# Editing a minibinder against bacterial 3-hexulose-6-phosphate synthase

## The starting interface

The target was a bacterial 3-hexulose-6-phosphate synthase, and the binder was a 70-residue helical miniprotein. Nothing was measured experimentally; all structures and binding effects are computational predictions.

Target sequence: MRLQVAFDLLSLEEVLALLEEVHDLVDIVEIGTPLILKEGLKAVTKIKECYPDQVVLADLKIMDAGALEAEIGFDAGADMITVLGLASRTTKSAAKSTAEQHGGKIVVDLINHPHPVQEWEELRKIGMDFCCIHTAHDDAQQHNTPLETLENFHKVHGGSRVAVAGGVKPSLIREMKSFPPEIVVVGSYITGAEDAREAVQKIRKAMD

Starting binder: SRRDRREIVLDRERFRRFFRRFAPLAAAGDSGAEELLLDAMRGLSPEERRAFARRFRRAYRRFMRERRRR

The two are predicted to dock like this:
């Protein structure tokens, strides 16, 4: 399992300071949608300048104009960008083609997708790099527990090229080891911690 | 070692001078705040940078709480 840390509500200065504490223990740095909305893609560029060997994901949540918006993200220095699973097939394909031209990767974010298992099956056929599934979100209509959602997805697709986000903490990671994703995405457990390095070390120990 | 831990802790006055300069820039939304933070860590060892960054995060949280009360 690889560790992705998502930065949403921190200022860029706070992100830079947190990364100084933990960058050696983090596989993917995600610049979250709220941070992009607040600082623009200069946040991506600054982080790549400070940590040139770090893999940086820009959580663009592309819904349309896939080639154009993907180009903007990669030009800023992102290694990976997100496209919504709810976007059109044309948008997802155009973003993927743009990623290939830049040597970058696409993550299809399956948040709120009504049929994530079926959607990932179709996306694999066109060579999509990764998907992200969510174990907890705002949908009150969710009928499965977070682990049931992961298990059902894993039984069809396995964990290869799958990222899991939503309420991730050490206890949930230990439970996921029966259905291990390739990537675990951690947000507030790390970014809200009094001691960010200690929090990352607990996450990594749980992934062990 | 205990000596190494003391050396890291003993940078308090350097940090206070830095943060006094940093806080007005951050409050104004000035991009110079980021550069001042990066400059303050330049030349520190990896362990010293982590200690500085941890102190910065604590000071920044206190600073933001105090602004909210005003």
């Amino acid at each position: 399992m690889r560790l992705q840390v998502a930065f949403d509500l921190l200022s860029l200065e706070e992100v830079l300071a947190l990364l100084e504490e933990v960058h050696d223990l983090v596989d993917i740095v995600e610049i979250g949608t709220p941070l992009i909305l607040k600082e623009g893609l200069k946040a991506v560029t600054k982080i790549k300048e400070c940590y040139p060997d770090q893999v940086v994901l820009a959580d663009l949540k592309i819904m349309d104009a896939g080639a154009l918006e993907a180009e903007i993200g990669f030009d800023a220095g992102a290694d990976m960008i997100t496209v919504l699973g709810l976007a059109s097939r044309t948008t997802k394909s155009a973003a993927k083609s743009t990623a290939e031209q830049h040597g970058g990767k696409i993550v299809v974010d399956l948040i709120n997708h009504p049929h994530p298992v079926q959607e990932w099956e179709e996306l694999r056929k066109i060579g999509m790099d990764f998907c992200c599934i969510h174990t907890a979100h705002d949908d009150a209509q969710q009928h499965n527990t977070p682990l049931e959602t992961l298990e059902n997805f894993h039984k069809v697709h396995g964990g290869s090229r799958v990222a899991v986000a939503g309420g991730v903490k050490p206890s949930l990671i230990r439970e996921m080891k029966s259905f291990p994703p390739e990537i675990v995405v951690v947000g507030s457990y790390i970014t809200g911690a009094e001691d960010a390095r200690e929090a990352v070390q607990k996450i990594r120990k749980a992934m062990d | 070692s205990r000596r190494d831990r003391r050396e890291i802790v003993l940078d308090r006055e350097r940090f206070r001078r830095f943060f006094r300069r940093f806080a007005p820039l951050a409050a104004a939304g000035d991009s110079g705040a980021e550069e001042l933070l990066l400059d303050a860590m330049r030349g520190l060892s990896p362990e010293e940078r982590r200690a500085f960054a941890r102190r910065f995060r604590r000071a920044y949280r206190r600073f933001m709480r105090e602004r909210r009360r005003r």

The binder lay across an acidic target helix bearing E13, E14, E20 and E21. Binder F22 in helix 1, A33, E34 and L37 in helix 2, and F56 in helix 3 gathered around target E13. Further along helix 2, E35 formed a salt bridge with target K46, L38 touched C50, and M41 rested on E20. From helix 3, A53 covered target A17, Y60 hydrogen-bonded to S11, and R49, R54, R57 and R61 paired with target E20, D195, E21 and E194, respectively.

In each round, a script edited the parent sequence, meaning the best design up to that point. All edits refer to binder residues.

## Contacts across the three binder helices

Round 1 introduced A26K+G32A, and the predicted effect was affinity-reducing. Neither original residue had a stable contact with the target. K26, in helix 1, lay against target E13 and formed a salt bridge with it, while A32 in helix 2 remained out of contact. Binder R57 gained a backbone hydrogen bond to target T191, and R61 lost one to A193. These changes did not clearly explain the decline, and the pair was dropped.

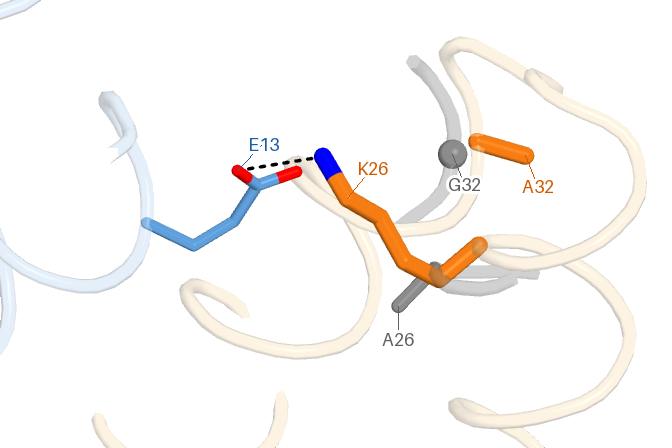
A26K+G32A near target E13, with old side chains in gray, new ones in orange and target residues in blue. Throughout, dashed lines are the polar contacts of just the one model drawn; the text follows the consensus of the predictions, so the two can differ.

In round 2, A33G+M41F+R54Y was predicted to weaken binding greatly. The variant could not be placed reliably on the target. In the parent sequence, A33 had touched target E13, M41 had rested on E20, and R54 had paired with D195. Glycine tends to destabilize helices, phenylalanine is bulkier and stiffer than methionine, and tyrosine cannot form a salt bridge, so any of the three could have contributed.

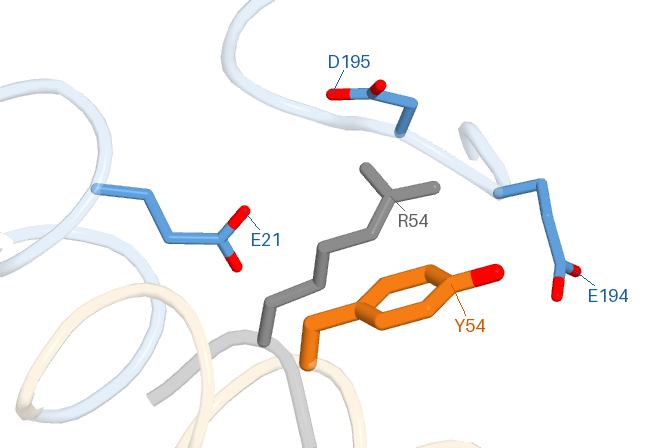
R54Y laid onto the parent pose, with target E21, E194 and D195.

The round 3 variant, E34T+M64R, was predicted to bind far less tightly than the parent sequence. E34 had contacted target L12 and E13 while holding its negative charge close to E13 and E39; M64, late in helix 3, had no persistent contact. Removing an acid from such surroundings looked chemically reasonable, but no dependable pose emerged, and the old contacts did not explain why.

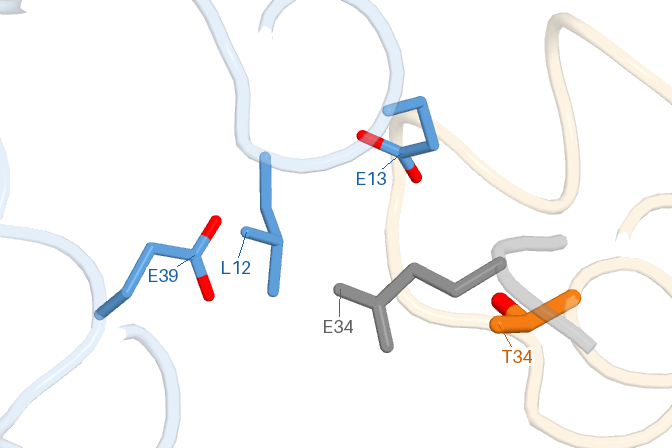
E34T laid onto the parent pose, with target L12, E13 and E39.

Round 4 evaluated L37E+Y60Q, and the computed call was strongly unfavorable. The binding geometry became uncertain. L37 had packed against target E13, so glutamate there would probably put like charges together. Y60 had hydrogen-bonded to target S11 and lain against E14, and glutamine, although polar, lacks its reach and flat ring.

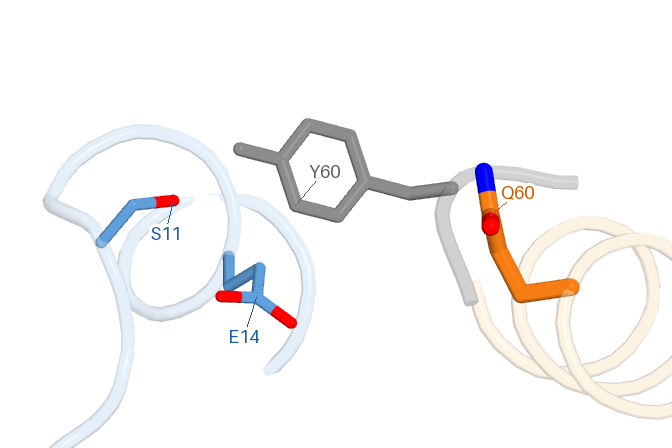
Y60Q laid onto the parent pose, with target S11 and E14.

With R49N+R57A in round 5, predicted association was heavily disfavored relative to the parent sequence. Again there was no reliable pose. R49 had formed a salt bridge with target E20. R57 had lain across A17 and L18, paired with E21 and hydrogen-bonded to the A193 backbone. Short, neutral replacements plausibly gave up both reach and charge complementarity. The starting design remained the parent sequence.

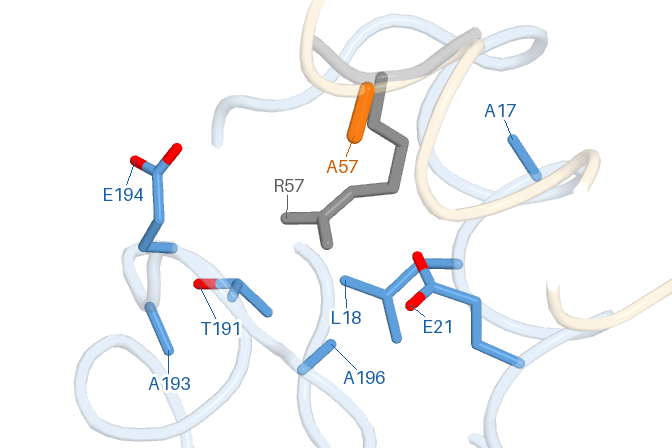
R57A laid onto the parent pose, with target residues including A17, L18, E21 and A193.

## Around target E13 and E20

Round 6 combined A26K+E34T, which was predicted to be affinity-enhancing. K26 again reached target E13 and formed a salt bridge that alanine could not. T34 hydrogen-bonded to E13, replacing a glutamate that had crowded the charges of E13 and E39. Binder R61 lost its bond to the target A193 backbone, as in round 1.

Adding a positive charge and removing a negative one probably suited this acidic patch. Each edit had already appeared in a poorer variant with a different partner, however, so the gain belonged to the combination. Both were carried forward.

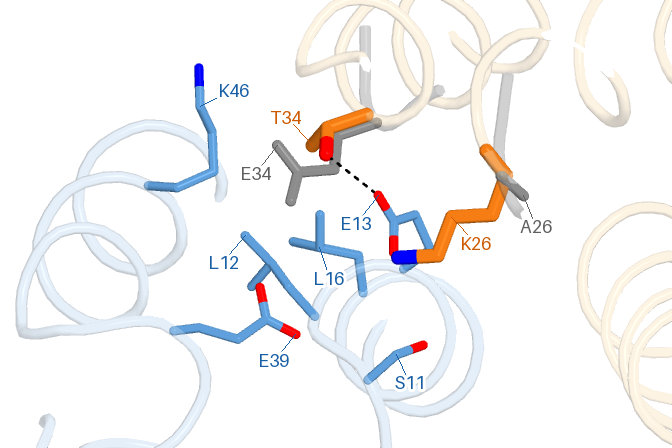
E34T and A26K, with target S11, L12, E13, L16, E39 and K46.

In round 7, R5N+L38K+R49Y was predicted to weaken binding sharply. No trustworthy arrangement of the complex was found. R5, in helix 1, had been out of contact, whereas L38 had packed against target C50 and R49 had paired with E20. Putting a charge at the nonpolar contact or removing the salt bridge could each have been costly.

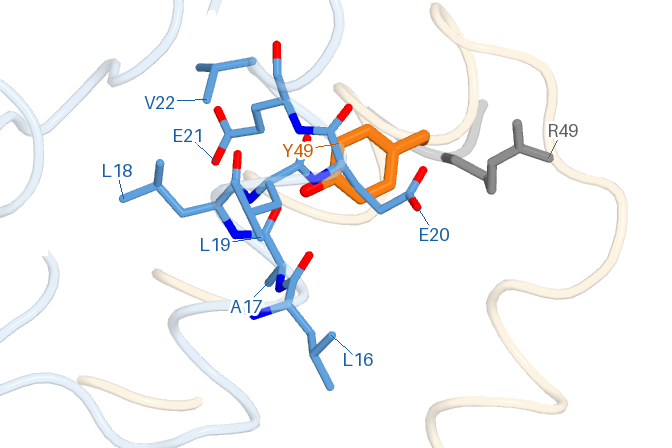
R49Y laid onto the parent pose, with target residues L16 through V22.

The round 8 variant, K26R+R50D, was expected to bind much less tightly than the parent sequence. Its pose was also unresolved. K26R kept the positive charge that had paired with target E13, though in a different shape. R50 had touched target E21 and R197, the latter despite their like charges. Aspartate might have complemented R197, but it is short and would bring another acid near E21. Neither edit was kept.

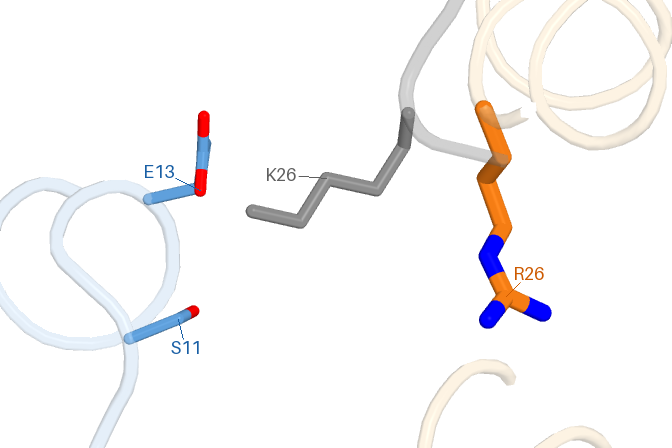
K26R laid onto the parent pose, with target S11 and E13.

## Helix 1 and the end of helix 3

Round 9 evaluated F63W+M64R+R67L, and the computed call was favorable. None of these helix 3 positions held a stable target contact before or after the change. Elsewhere, binder K26 gained a salt bridge with target E39 and T34 gained a backbone hydrogen bond with E13, while R50 stopped packing against R197. The effect may have been indirect, through helix packing or seating. All three edits were carried forward, including M64R, which had fared badly in a different combination in round 3.

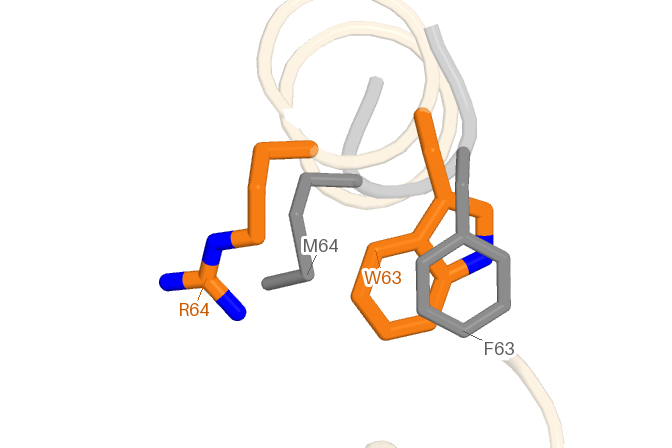
M64R and F63W, with no target residue close enough to be drawn.

With P24R+R68A in round 10, predicted association was favored over the parent sequence. Position 24 in helix 1 and position 68 near the C-terminus stayed out of contact, so direct interactions did not explain the gain. Replacing proline can regularize a helix, and alanine favors helical structure, which suggested an effect on the binder's fold. Both edits were retained. In the model of this new parent sequence, binder R64 formed a salt bridge with target E14, and R50 again touched R197.

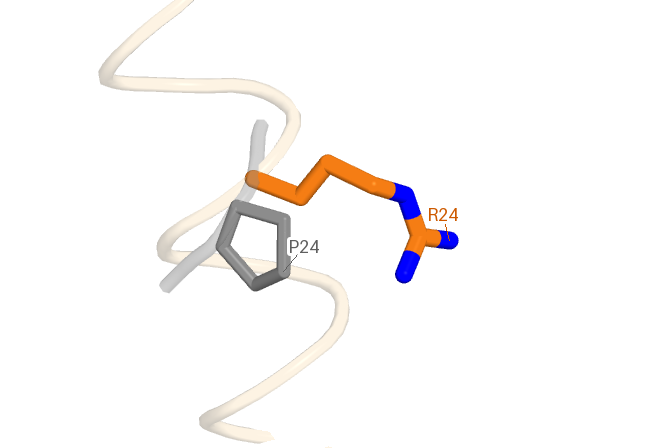
P24R, with no target residue close enough to be drawn.

## Helix 3 against the acidic target helix

Round 11 introduced R50W+R64F, and the predicted effect was strongly affinity-reducing. W50 packed against target E21 instead of R197, removing the like-charge approach. F64 lost the salt bridge with E14 and made no lasting contact in its place. Binder M41 also left target E20. Exchanging two cations for aromatic rings probably suited this acidic surface poorly, and the pair was discarded.

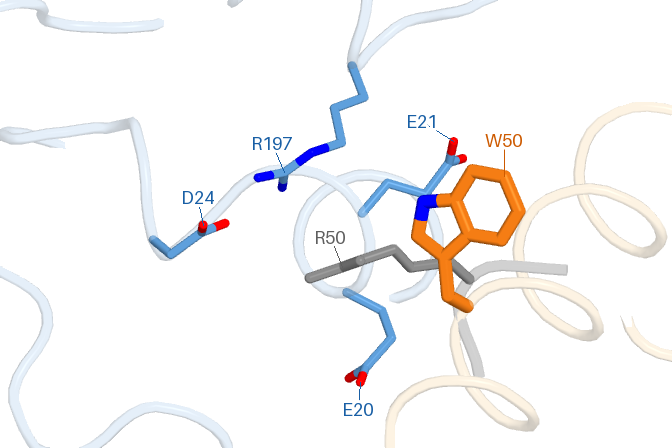
R50W, with target E20, E21, D24 and R197.

In round 12, K26M+R57S+Y60A was predicted to weaken binding. M26 still touched target E13 but could not form the salt bridges with E13 and E39. S57 hydrogen-bonded to E21, giving up arginine's salt bridge, its packing on A17 and L18, and its bond to the A193 backbone. A60 stayed against E14 but lost the hydrogen bond to S11. New packing by binder R50 and A53 apparently did not compensate.

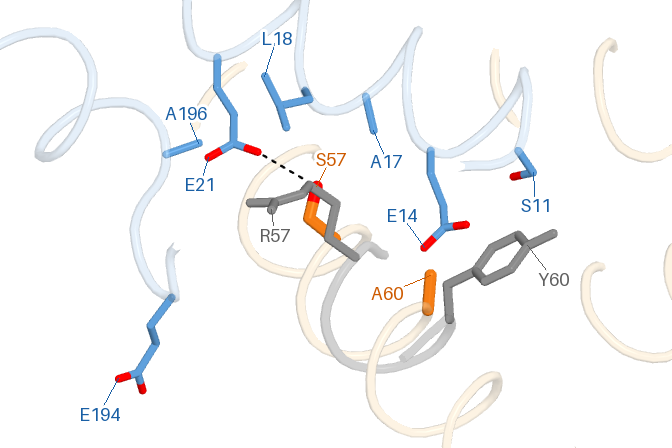
R57S and Y60A, with target residues including S11, E14, A17, L18 and E21.

The round 13 variant, R50M+Y60L, was predicted to bind less tightly than the parent sequence. M50 packed against target E21 and R197 without charge repulsion. L60 kept the contact with E14 but had no hydroxyl to offer S11. Binder R54 gained a salt bridge with target E21, while K26 lost its bridge to E39. As in rounds 8 and 11, removing the like charge beside R197 brought no net benefit, although accompanying edits obscured its individual effect.

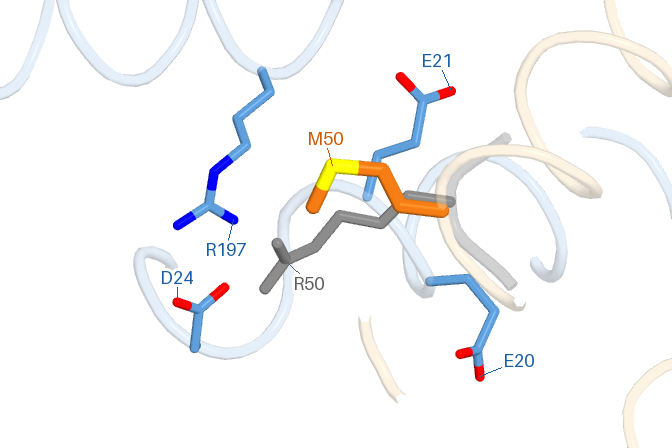
R50M, with target E20, E21, D24 and R197.

Round 14 evaluated L37W+A53K, and the computed call was strongly unfavorable. Both new side chains nevertheless made broader contact. W37 extended from target E13 to L16 and A17. K53 still covered A17, hydrogen-bonded to its backbone and added a salt bridge with E20. However, binder M41 lost contact with target E20, and R54 with E21. The added bulk may have disturbed a close fit at the center of the interface.

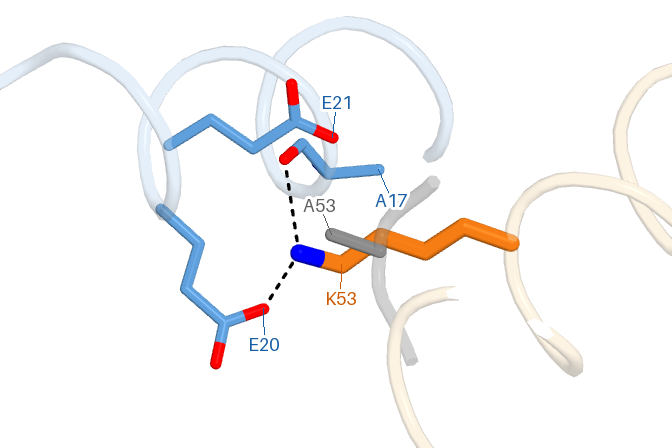
A53K, with target A17, E20 and E21.

With R57H+R58K in round 15, predicted association was disfavored relative to the parent sequence. H57 packed against target E14, A17 and L18 and hydrogen-bonded to the L18 backbone, but it lost the E21 salt bridge and the bond to A193. K58 gave up the slight contact R58 had made with target E194. Histidine is shorter than arginine and mostly uncharged, which probably left it less suited to spanning this site. The parent sequence was retained.

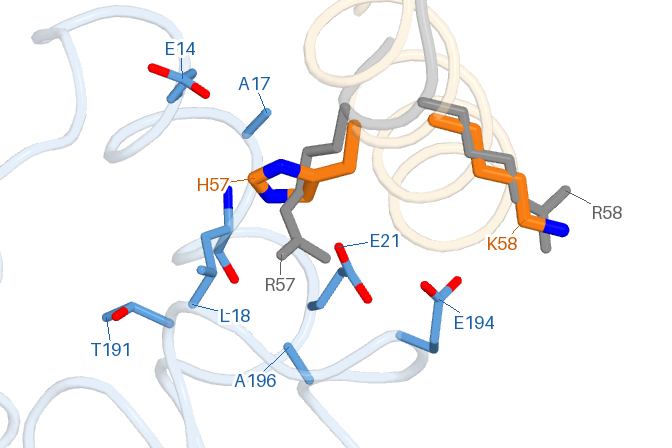
R57H+R58K, with target residues including E14, A17, L18, E21 and E194.

## The resulting design and the target's preferences

The best design came from round 10 and carried P24R+A26K+E34T+F63W+M64R+R67L+R68A. It was predicted to bind far better than the starting design, and its interface was modelled with confidence.

Final binder: SRRDRREIVLDRERFRRFFRRFARLKAAGDSGATELLLDAMRGLSPEERRAFARRFRRAYRRWRRELARR

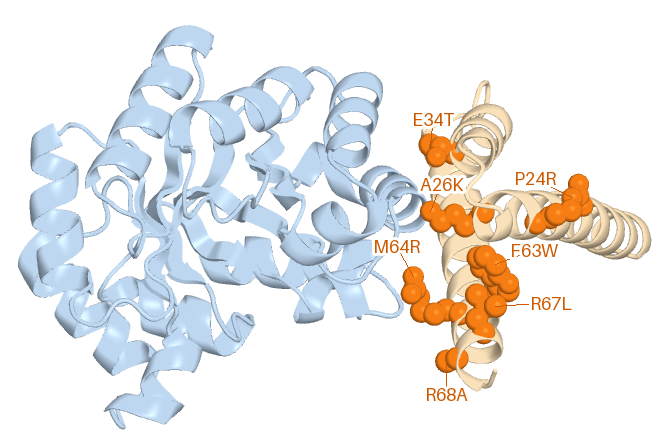
The final complex, with the target in pale blue, the binder in pale orange and side chains that differ from the start as orange spheres.

Because edits were always made in groups, the preferences at individual positions remained inferences. Overall, the predictions favored long, positively charged side chains facing the target's glutamates: binder K26 at E13 and E39, R57 at E21, R64 at E14, and R49 near E20. Beside target E13, they favored neutral, hydrogen-bonding T34 in combination with K26. The acidic binder residue E35 had a complementary partner in target K46.

The favored designs also kept nonpolar F22, L37 and F56 around target E13, L38 at C50, M41 at E20 and a small A53 over A17. Y60 supplied both a ring against target E14 and a hydroxyl for S11. Edits away from the contact surface improved the predictions as well, possibly through the binder's fold.

The predictions disfavored variants that shortened R57, replaced Y60, put charges at 37 or 38, or enlarged 37 and 53 together. They also gave no support to replacing R50 merely because it lay near target R197.